Designing a small binder for a Nitrosospira WYL domain

How can a small helical protein grip a surface where oily side chains lie among charged ones? That is the problem posed by this site on a WYL domain-containing protein from an unclassified Nitrosospira. Its strands and loops offer nonpolar patches and backbone hydrogen bonds, but arginines and acidic residues lie close by.

Target sequence: MFETIKQKNRTGPVPRRTDLETTLCEAIRSKTRIRLHYKNEGHFRTFEPYIIYESAGRILVAGVQIKDDSRTLSTSGWREFEVDWVNTILRIRETFRPDPEFSPFKAKFGTNVICVVDRI

The starting binder has 67 residues and meets the target with two helices and the loop between them: MLEFLKKIIDSLEAASSVVDQYFIENPVPAGSPNLSPDDKTALRIHNALEDAKSFVEALYDEEERNQ

The two are predicted to dock like this:
């Protein structure tokens, strides 16, 4: 079964998106920047994905945002997105070097790490 | 030459923003086998713009090393 993806508003829980987790994990493993469209935002974000983990029944992808086109509120920095609210991921050619201060052993990630970047 | 290459990169980024708007209006799930012909065309354009940016960025880096 597939879902029509033209719907922009979402008001309840949706099934886990293993197709998105796989795509995000491939970007994590290859240290590749992606373009990410989230929720009902009118723009894409440029994002360096570091880790996918489960917290409180949600699957989160976390990493560093480099750029988003909302510009007035956009800064680079650490961001976390609920995978279930990601609409579209576009691959781009840029790679990144993980922040050497990143640690996958922080308590917030717990034992529910699905995928994590190799820091070195 | 660096200024010319930067203008090209900026123009390619502007074109990429048009493609971004297409996908805001027409979301595509990752790995979906059910892409419309229009979605396939937009992805081809996205990929071509990424390849062009990569190429021009490499030229920019080469030119910068020579200065």
């Amino acid at each position: 079964m597939f879902e029509t993806i033209k719907q922009k508003n979402r008001t309840g829980p949706v099934p886990r998106r293993t197709d998105l987790e796989t795509t995000l994990c491939e970007a994590i493993r290859s240290k590749t920047r992606i373009r990410l469209h989230y929720k009902n935002e009118g723009h894409f974000r440029t994002f360096e994905p570091y880790i996918i983990y489960e917290s409180a029944g949600r699957i989160l992808v976390a990493g560093v945002q480099i750029k988003d086109d909302s510009r007035t509120l956009s800064t680079s920095g650490w961001r976390e997105f609920e995978v279930d609210w990601v609409n579209t991921i576009l691959r781009i050619r840029e790679t990144f070097r993980p922040d050497p201060e990143f640690s996958p052993f922080k308590a917030k990630f717990g034992t529910n790490v699905i995928c994590v970047v190799d820091r070195i | 030459m660096l200024e010319f290459l930067k203008k090209i990169i900026d123009s390619l980024e502007a074109a990429s923003s048009v493609v971004d708007q297409y996908f805001i209006e027409n979301p595509v799930p990752a790995g979906s086998p059910n892409l419309s012909p229009d979605d396939k065309t937009a992805l081809r354009i996205h990929n071509a713009l990424e390849d062009a940016k990569s190429f021009v960025e490499a030229l920019y880096d080469e030119e910068e090393r020579n200065q």

All structures and binding effects here come from computation, with nothing measured. Each variant is made from the best design so far, the current lead, and compared with it.

1. Binder E50, in the second helix, rests against target I92. Can you tell me if E50->N compromises binding? It doesn't; it is predicted to strengthen it. N50 still meets I92, but the binder shifts, and its E13 gains a hydrogen bond to target S70 while its H46 loses one to the target backbone. A neutral amide may suit the nonpolar neighbor better, though the shift blurs the cause. This variant becomes the lead.

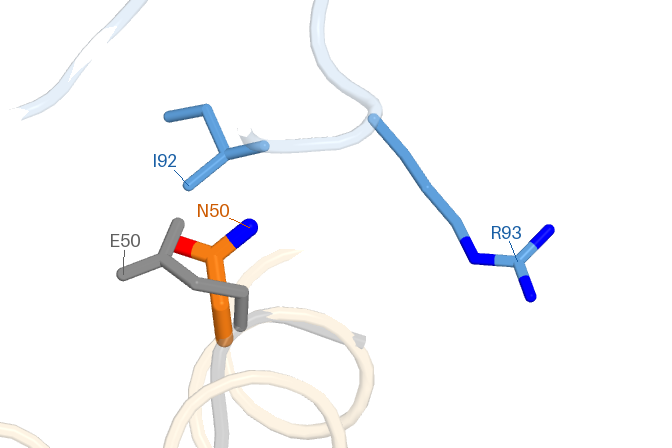
E50->N near target I92 and R93, with the old side chain gray, the new one orange and target residues blue. Here and below, any dashes link polar atoms that lie close in one sampled model; the text follows the consensus of the predictions, so the two can differ.

2. Binder D51, also in the second helix, forms a salt bridge with target R93. Would you expect D51->R to improve, impair or maintain binding? It likely impairs it. R51 finds no lasting partner, and binder E13 lets go of target S70. Losing the salt bridge with nothing to replace it probably explains the drop, and the lead stands.

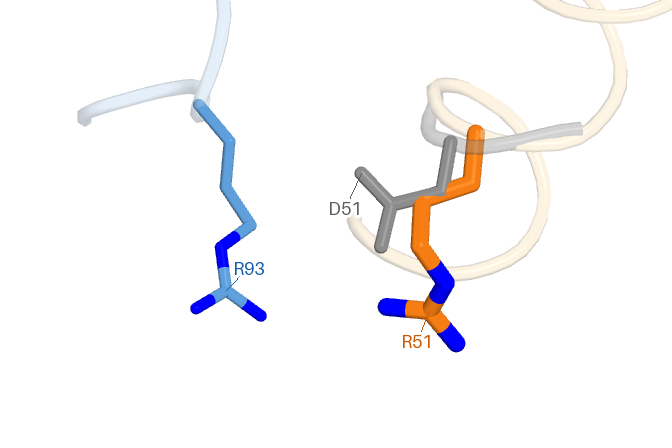
D51->R beside target R93.

3. In the first helix, binder D20 pairs with target R35 and R71 and touches F44; in the loop, binder A30 lies against target D19 and L20. Does D20->A + A30->V compromise binding relative to the current lead? Yes, severely in the prediction, which yields no reliable placement. Alanine cannot form those salt bridges, and valine may crowd the loop, so either could be responsible.

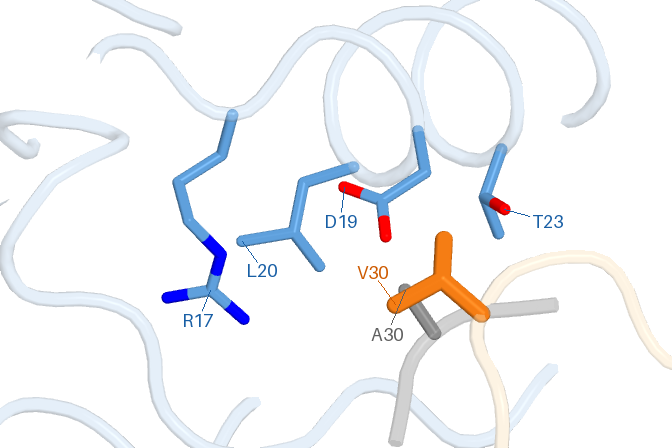
A30->V near target R17, D19, L20 and T23.

4. The backbone of binder V28, in the loop, hydrogen-bonds to target T88, while binder H46, in the second helix, leans on target R35 and L90. Is binding compromised by V28->T + H46->D? Yes, the predicted loss is large, and the complex becomes uncertain. Aspartate might attract R35 but probably covers L90 poorly; its effect cannot be separated from the threonine's.

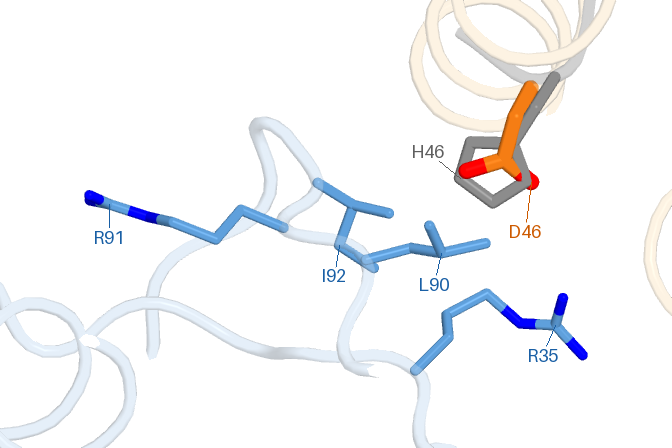
H46->D laid onto the earlier pose, with target R35, L90, R91 and I92.

5. Binder F23, in the first helix, nestles against target F44 and L90. Is F23->W likely to improve, impair or maintain binding? It likely impairs it greatly, leaving no convincing bound arrangement. Tryptophan is still aromatic, so its larger double ring is probably too much for this space.

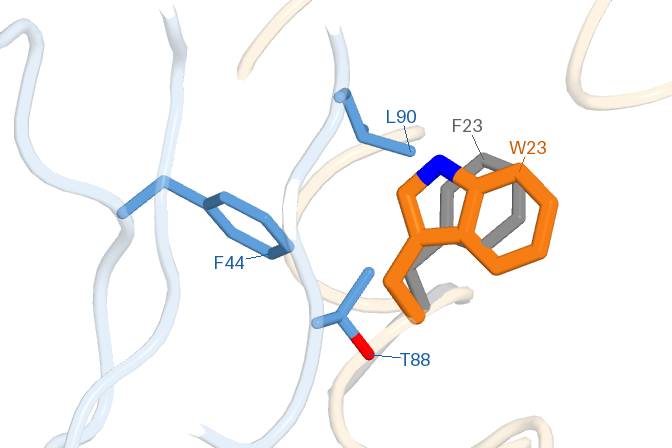
F23->W laid onto the earlier pose, with target F44, T88 and L90.

6. Next to F23 and its nonpolar patch, binder I24 covers target H37, G42, H43 and F44, while binder K53, in the second helix, grazes target D68. Does F23->Y + I24->V + K53->R weaken binding? Yes, the modelled loss is severe, with no dependable docking. A buried hydroxyl or the shorter valine could spoil the fit, but neither is tested alone.

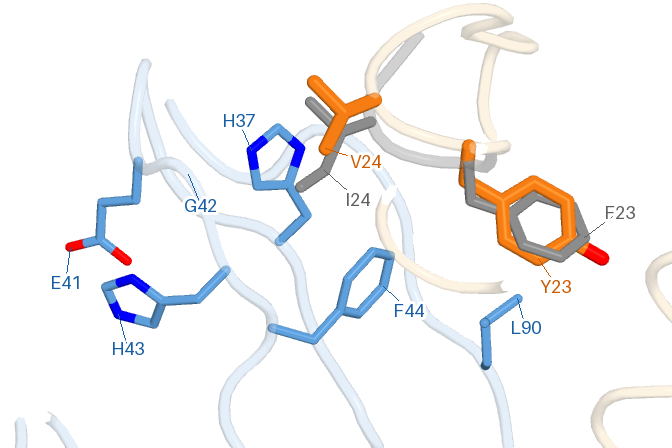
F23->Y + I24->V laid onto the earlier pose, with target H37, E41 to F44, and L90.

7. Binder P29, in the loop, has no stable partner, and binder N47, in the second helix, only brushes target R91. Can you tell me if P29->V + N47->D compromises binding? It doesn't; predicted binding strengthens. V29 settles against target L20 and T23, while D47 remains marginal. Binder P27 reaches target N87, and the backbones of binder F23 and V28 gain hydrogen bonds to target T88 and I89, respectively, although E13 leaves target S70. Removing proline may let the loop follow the target strand, but the gain belongs to the pair, and both are kept.

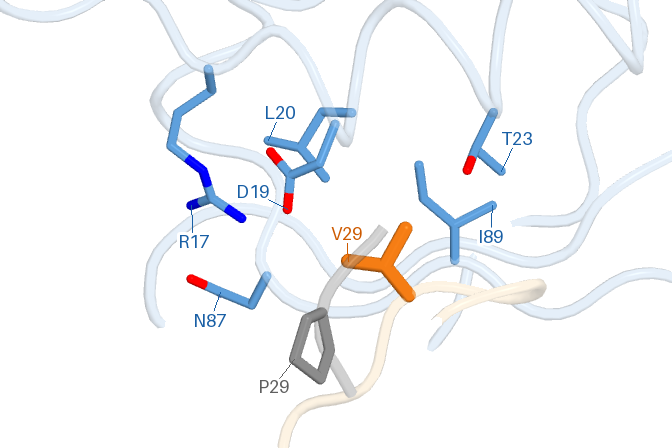
P29->V near target L20, T23, N87 and I89, with the old binder laid onto the new pose.

8. Binder E13, in the first helix, and I45 and E57, in the second, make no sustained target contact. Should E13->V + I45->L + E57->R improve, impair or maintain binding? It likely improves it. V13 touches target D69, binder R57 and K53 form salt bridges with it, and L45 stays clear of the target. Removing acids and adding a base plausibly suits this acidic loop, though no mutation can be credited individually. All three enter the lead.

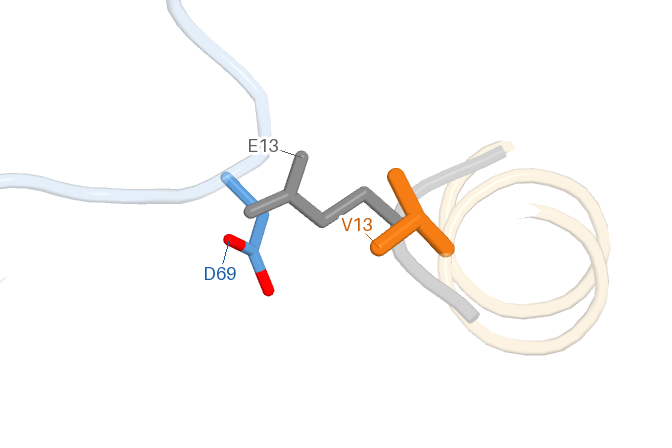
E13->V beside target D69.

9. Binder D51 still pairs with target R93. Does D51->R compromise binding relative to the current lead? No, this time it is predicted to roughly match it. R51 lies against R93 despite their like charges, and binder D47 takes over the salt bridge. That acid, absent when this mutation was first tried, probably compensates. With no gain, the lead keeps D51.

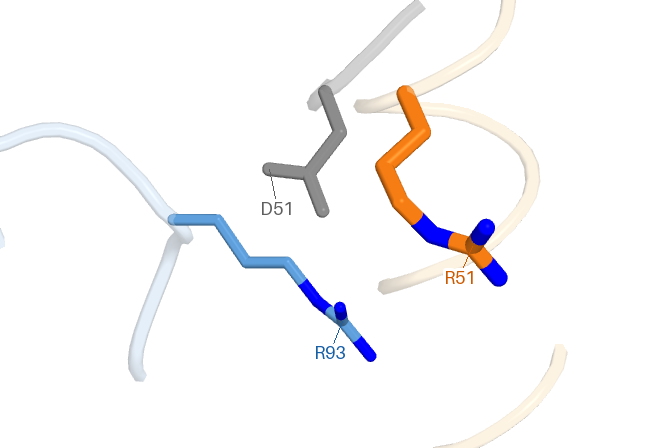
D51->R next to target R93.

10. Binder A30 now makes backbone hydrogen bonds with target T23 and I89 and touches L90 and R91. Binder L43, in the second helix, skims target L90, and R57 pairs with target D69. Is binding compromised by A30->P + L43->F + R57->M? Yes, the computed loss is large, and no trustworthy pose emerges. Proline lacks a backbone NH and methionine cannot form a salt bridge, so several causes are plausible.

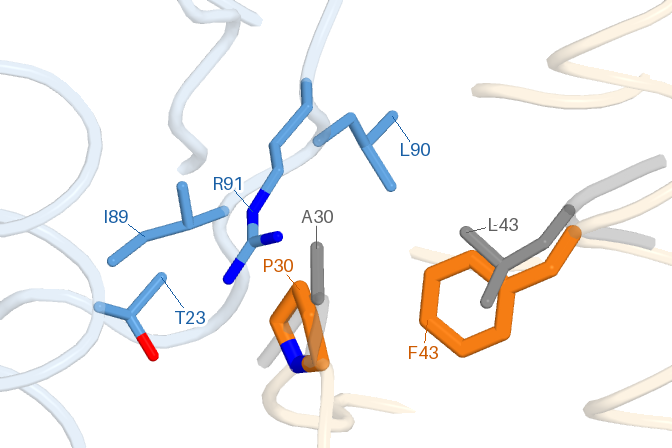
A30->P + L43->F near target T23, I89, L90 and R91.

11. Binder D20 pairs with target R35, F23 sits against target F44, T88 and L90, and L43 lightly meets L90. Would you expect D20->N + F23->I + L43->I to improve, impair or maintain binding? It likely impairs it badly, and the binder's position becomes doubtful. Losing a charge and an aromatic ring together may undermine the first helix's hold, in unknown shares.

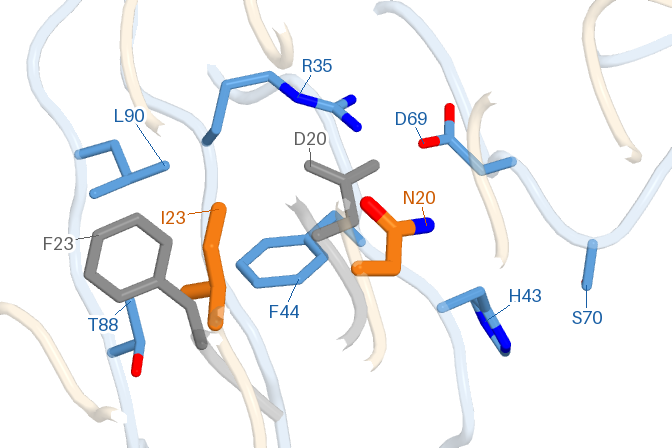
D20->N + F23->I near target R35, F44, T88 and L90.

12. Binder F23 occupies that same patch, and V29 rests on target L20 and T23. Does F23->L + V29->N weaken binding? Yes, in the prediction. L23 keeps target F44 and L90 but no longer packs against T88. N29 adds hydrogen bonds to target D19 and T23, while binder A30 loses its own to T23. The new polar contacts apparently do not repay the losses.

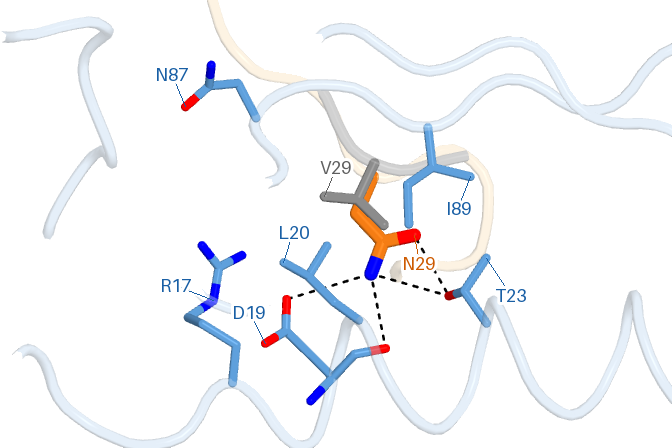
V29->N near target R17, D19, L20 and T23.

13. Binder V29 contacts target L20 and T23; in the second helix, N50 grazes target I92 and E94, and S54 grazes E94. Can you tell me if V29->F + N50->F + S54->K compromises binding? Yes, predicted binding falls. F29 trades T23 for target I89, F50 lies on I92 and E94, and K54 hardly reaches target R93. Binder H46 loses its hydrogen bond to target R35, but with other contacts gained, the cause is unclear.

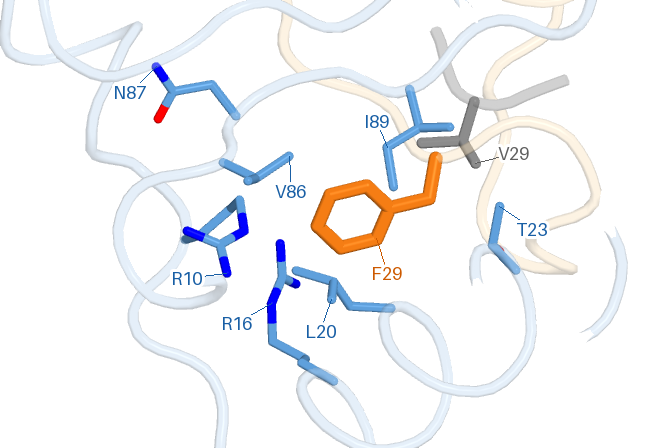
V29->F near target L20, T23, N87 and I89.

14. Binder F23 spans target F44, T88 and L90. Is F23->V likely to improve, impair or maintain binding? It likely impairs it sharply. V23 reaches only F44, the binder shifts, and its loop loses contacts with target N87 and T88. Valine seems too small to fill the space and hold the neighboring loop in position.

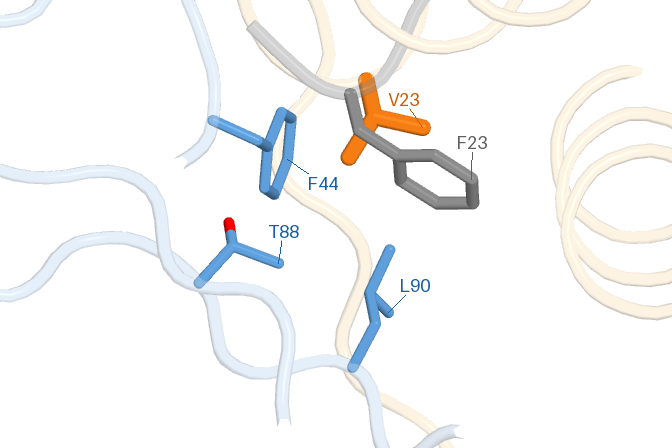
F23->V with target F44, T88 and L90.

15. Binder D51 and K53 form salt bridges with target R93 and D69, respectively. Does D51->Y + K53->Y compromise binding relative to the current lead? Yes, it is predicted to. The tyrosines touch the same partners, Y53 hydrogen-bonds to the backbone of target D68, and binder D47 picks up R93. Since D51 proved replaceable in this lead, the lost lysine charge is the likelier cause, though it is not isolated.

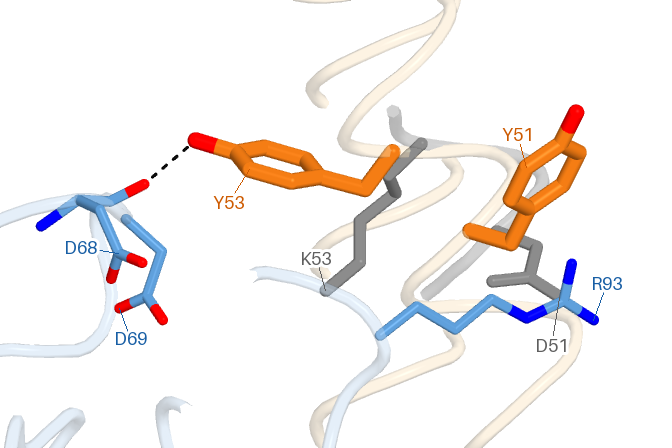
D51->Y + K53->Y near target D68, D69 and R93.

16. The backbones of binder V28 and A30 both hydrogen-bond to target I89, with further bonds to T88 and T23, respectively. Is binding compromised by V28->L + A30->F? Yes, by a wide predicted margin. L28 retains only the T88 bond, and F30 touches just target L20. The added bulk probably pries the loop off the target strand.

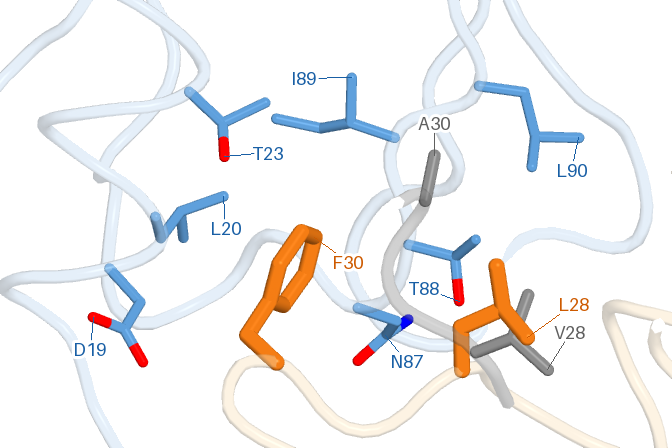
V28->L + A30->F near target L20, T23, T88 and I89, with the old binder laid onto the new pose.

17. Binder D20 pairs with target R35 and touches F44, but also sits near the like charge of target D68. Should D20->R improve, impair or maintain binding? It likely impairs it severely, with no credible complex remaining. Any attraction to D68 seems outweighed by losing the salt bridge and bringing a long, positive side chain toward R35.

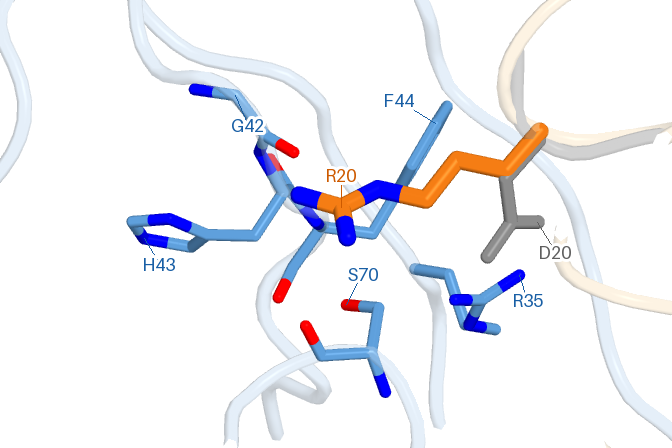
D20->R laid onto the earlier pose, with target R35, G42, H43, F44 and S70.

18. Binder P27 rests on target N87, while D51 and K53 pair with target R93 and D69. Does P27->L + D51->T + K53->Y weaken binding? Yes, heavily in the prediction. The binder shifts, L27 moves to target K8 and R10, and F23 loses target T88. T51 hydrogen-bonds to target R93, but Y53 only brushes target E94. Proline may help shape the loop, though the lost charges could also matter.

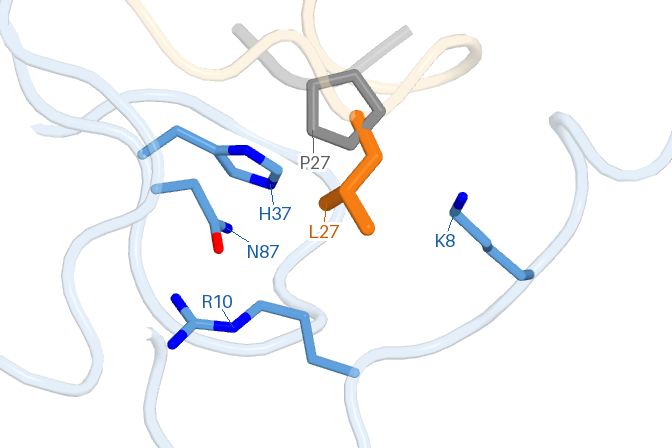
P27->L near target K8, R10, H37 and N87, with the old binder laid onto the new pose.

The best design overall is variant 8, carrying E13->V + P29->V + I45->L + N47->D + E50->N + E57->R. It is predicted to bind far better than the start, with a confidently modelled interface.

Final sequence: MLEFLKKIIDSLVAASSVVDQYFIENPVVAGSPNLSPDDKTALRLHDALNDAKSFVRALYDEEERNQ

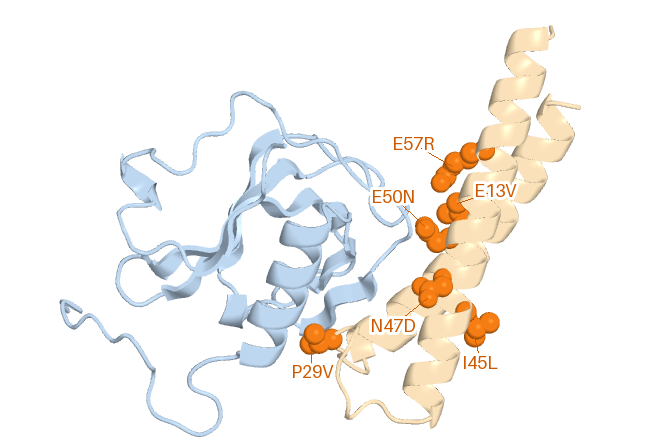
The final complex, with the target pale blue, the binder pale orange and side chains that differ from the start as orange spheres.

So what does this target want? The predictions favor phenylalanine at binder position 23, against target F44, T88 and L90, and aspartate at 20, facing target R35. I24 and H46 flank these contacts, though neither is tested alone. In the binder loop they favor P27, V28, V29 and a small A30, with the backbone bonded to target T88 and I89. In the second helix they favor asparagine at 50, positive residues at 53 and 57 for target D69, and an acid at 47 or 51 for target R93, along with valine at 13 in the first helix. They argue against a larger or smaller side chain at 23, a positive charge at 20 and, on the evidence of combined mutations, extra bulk in the loop or proline at 30.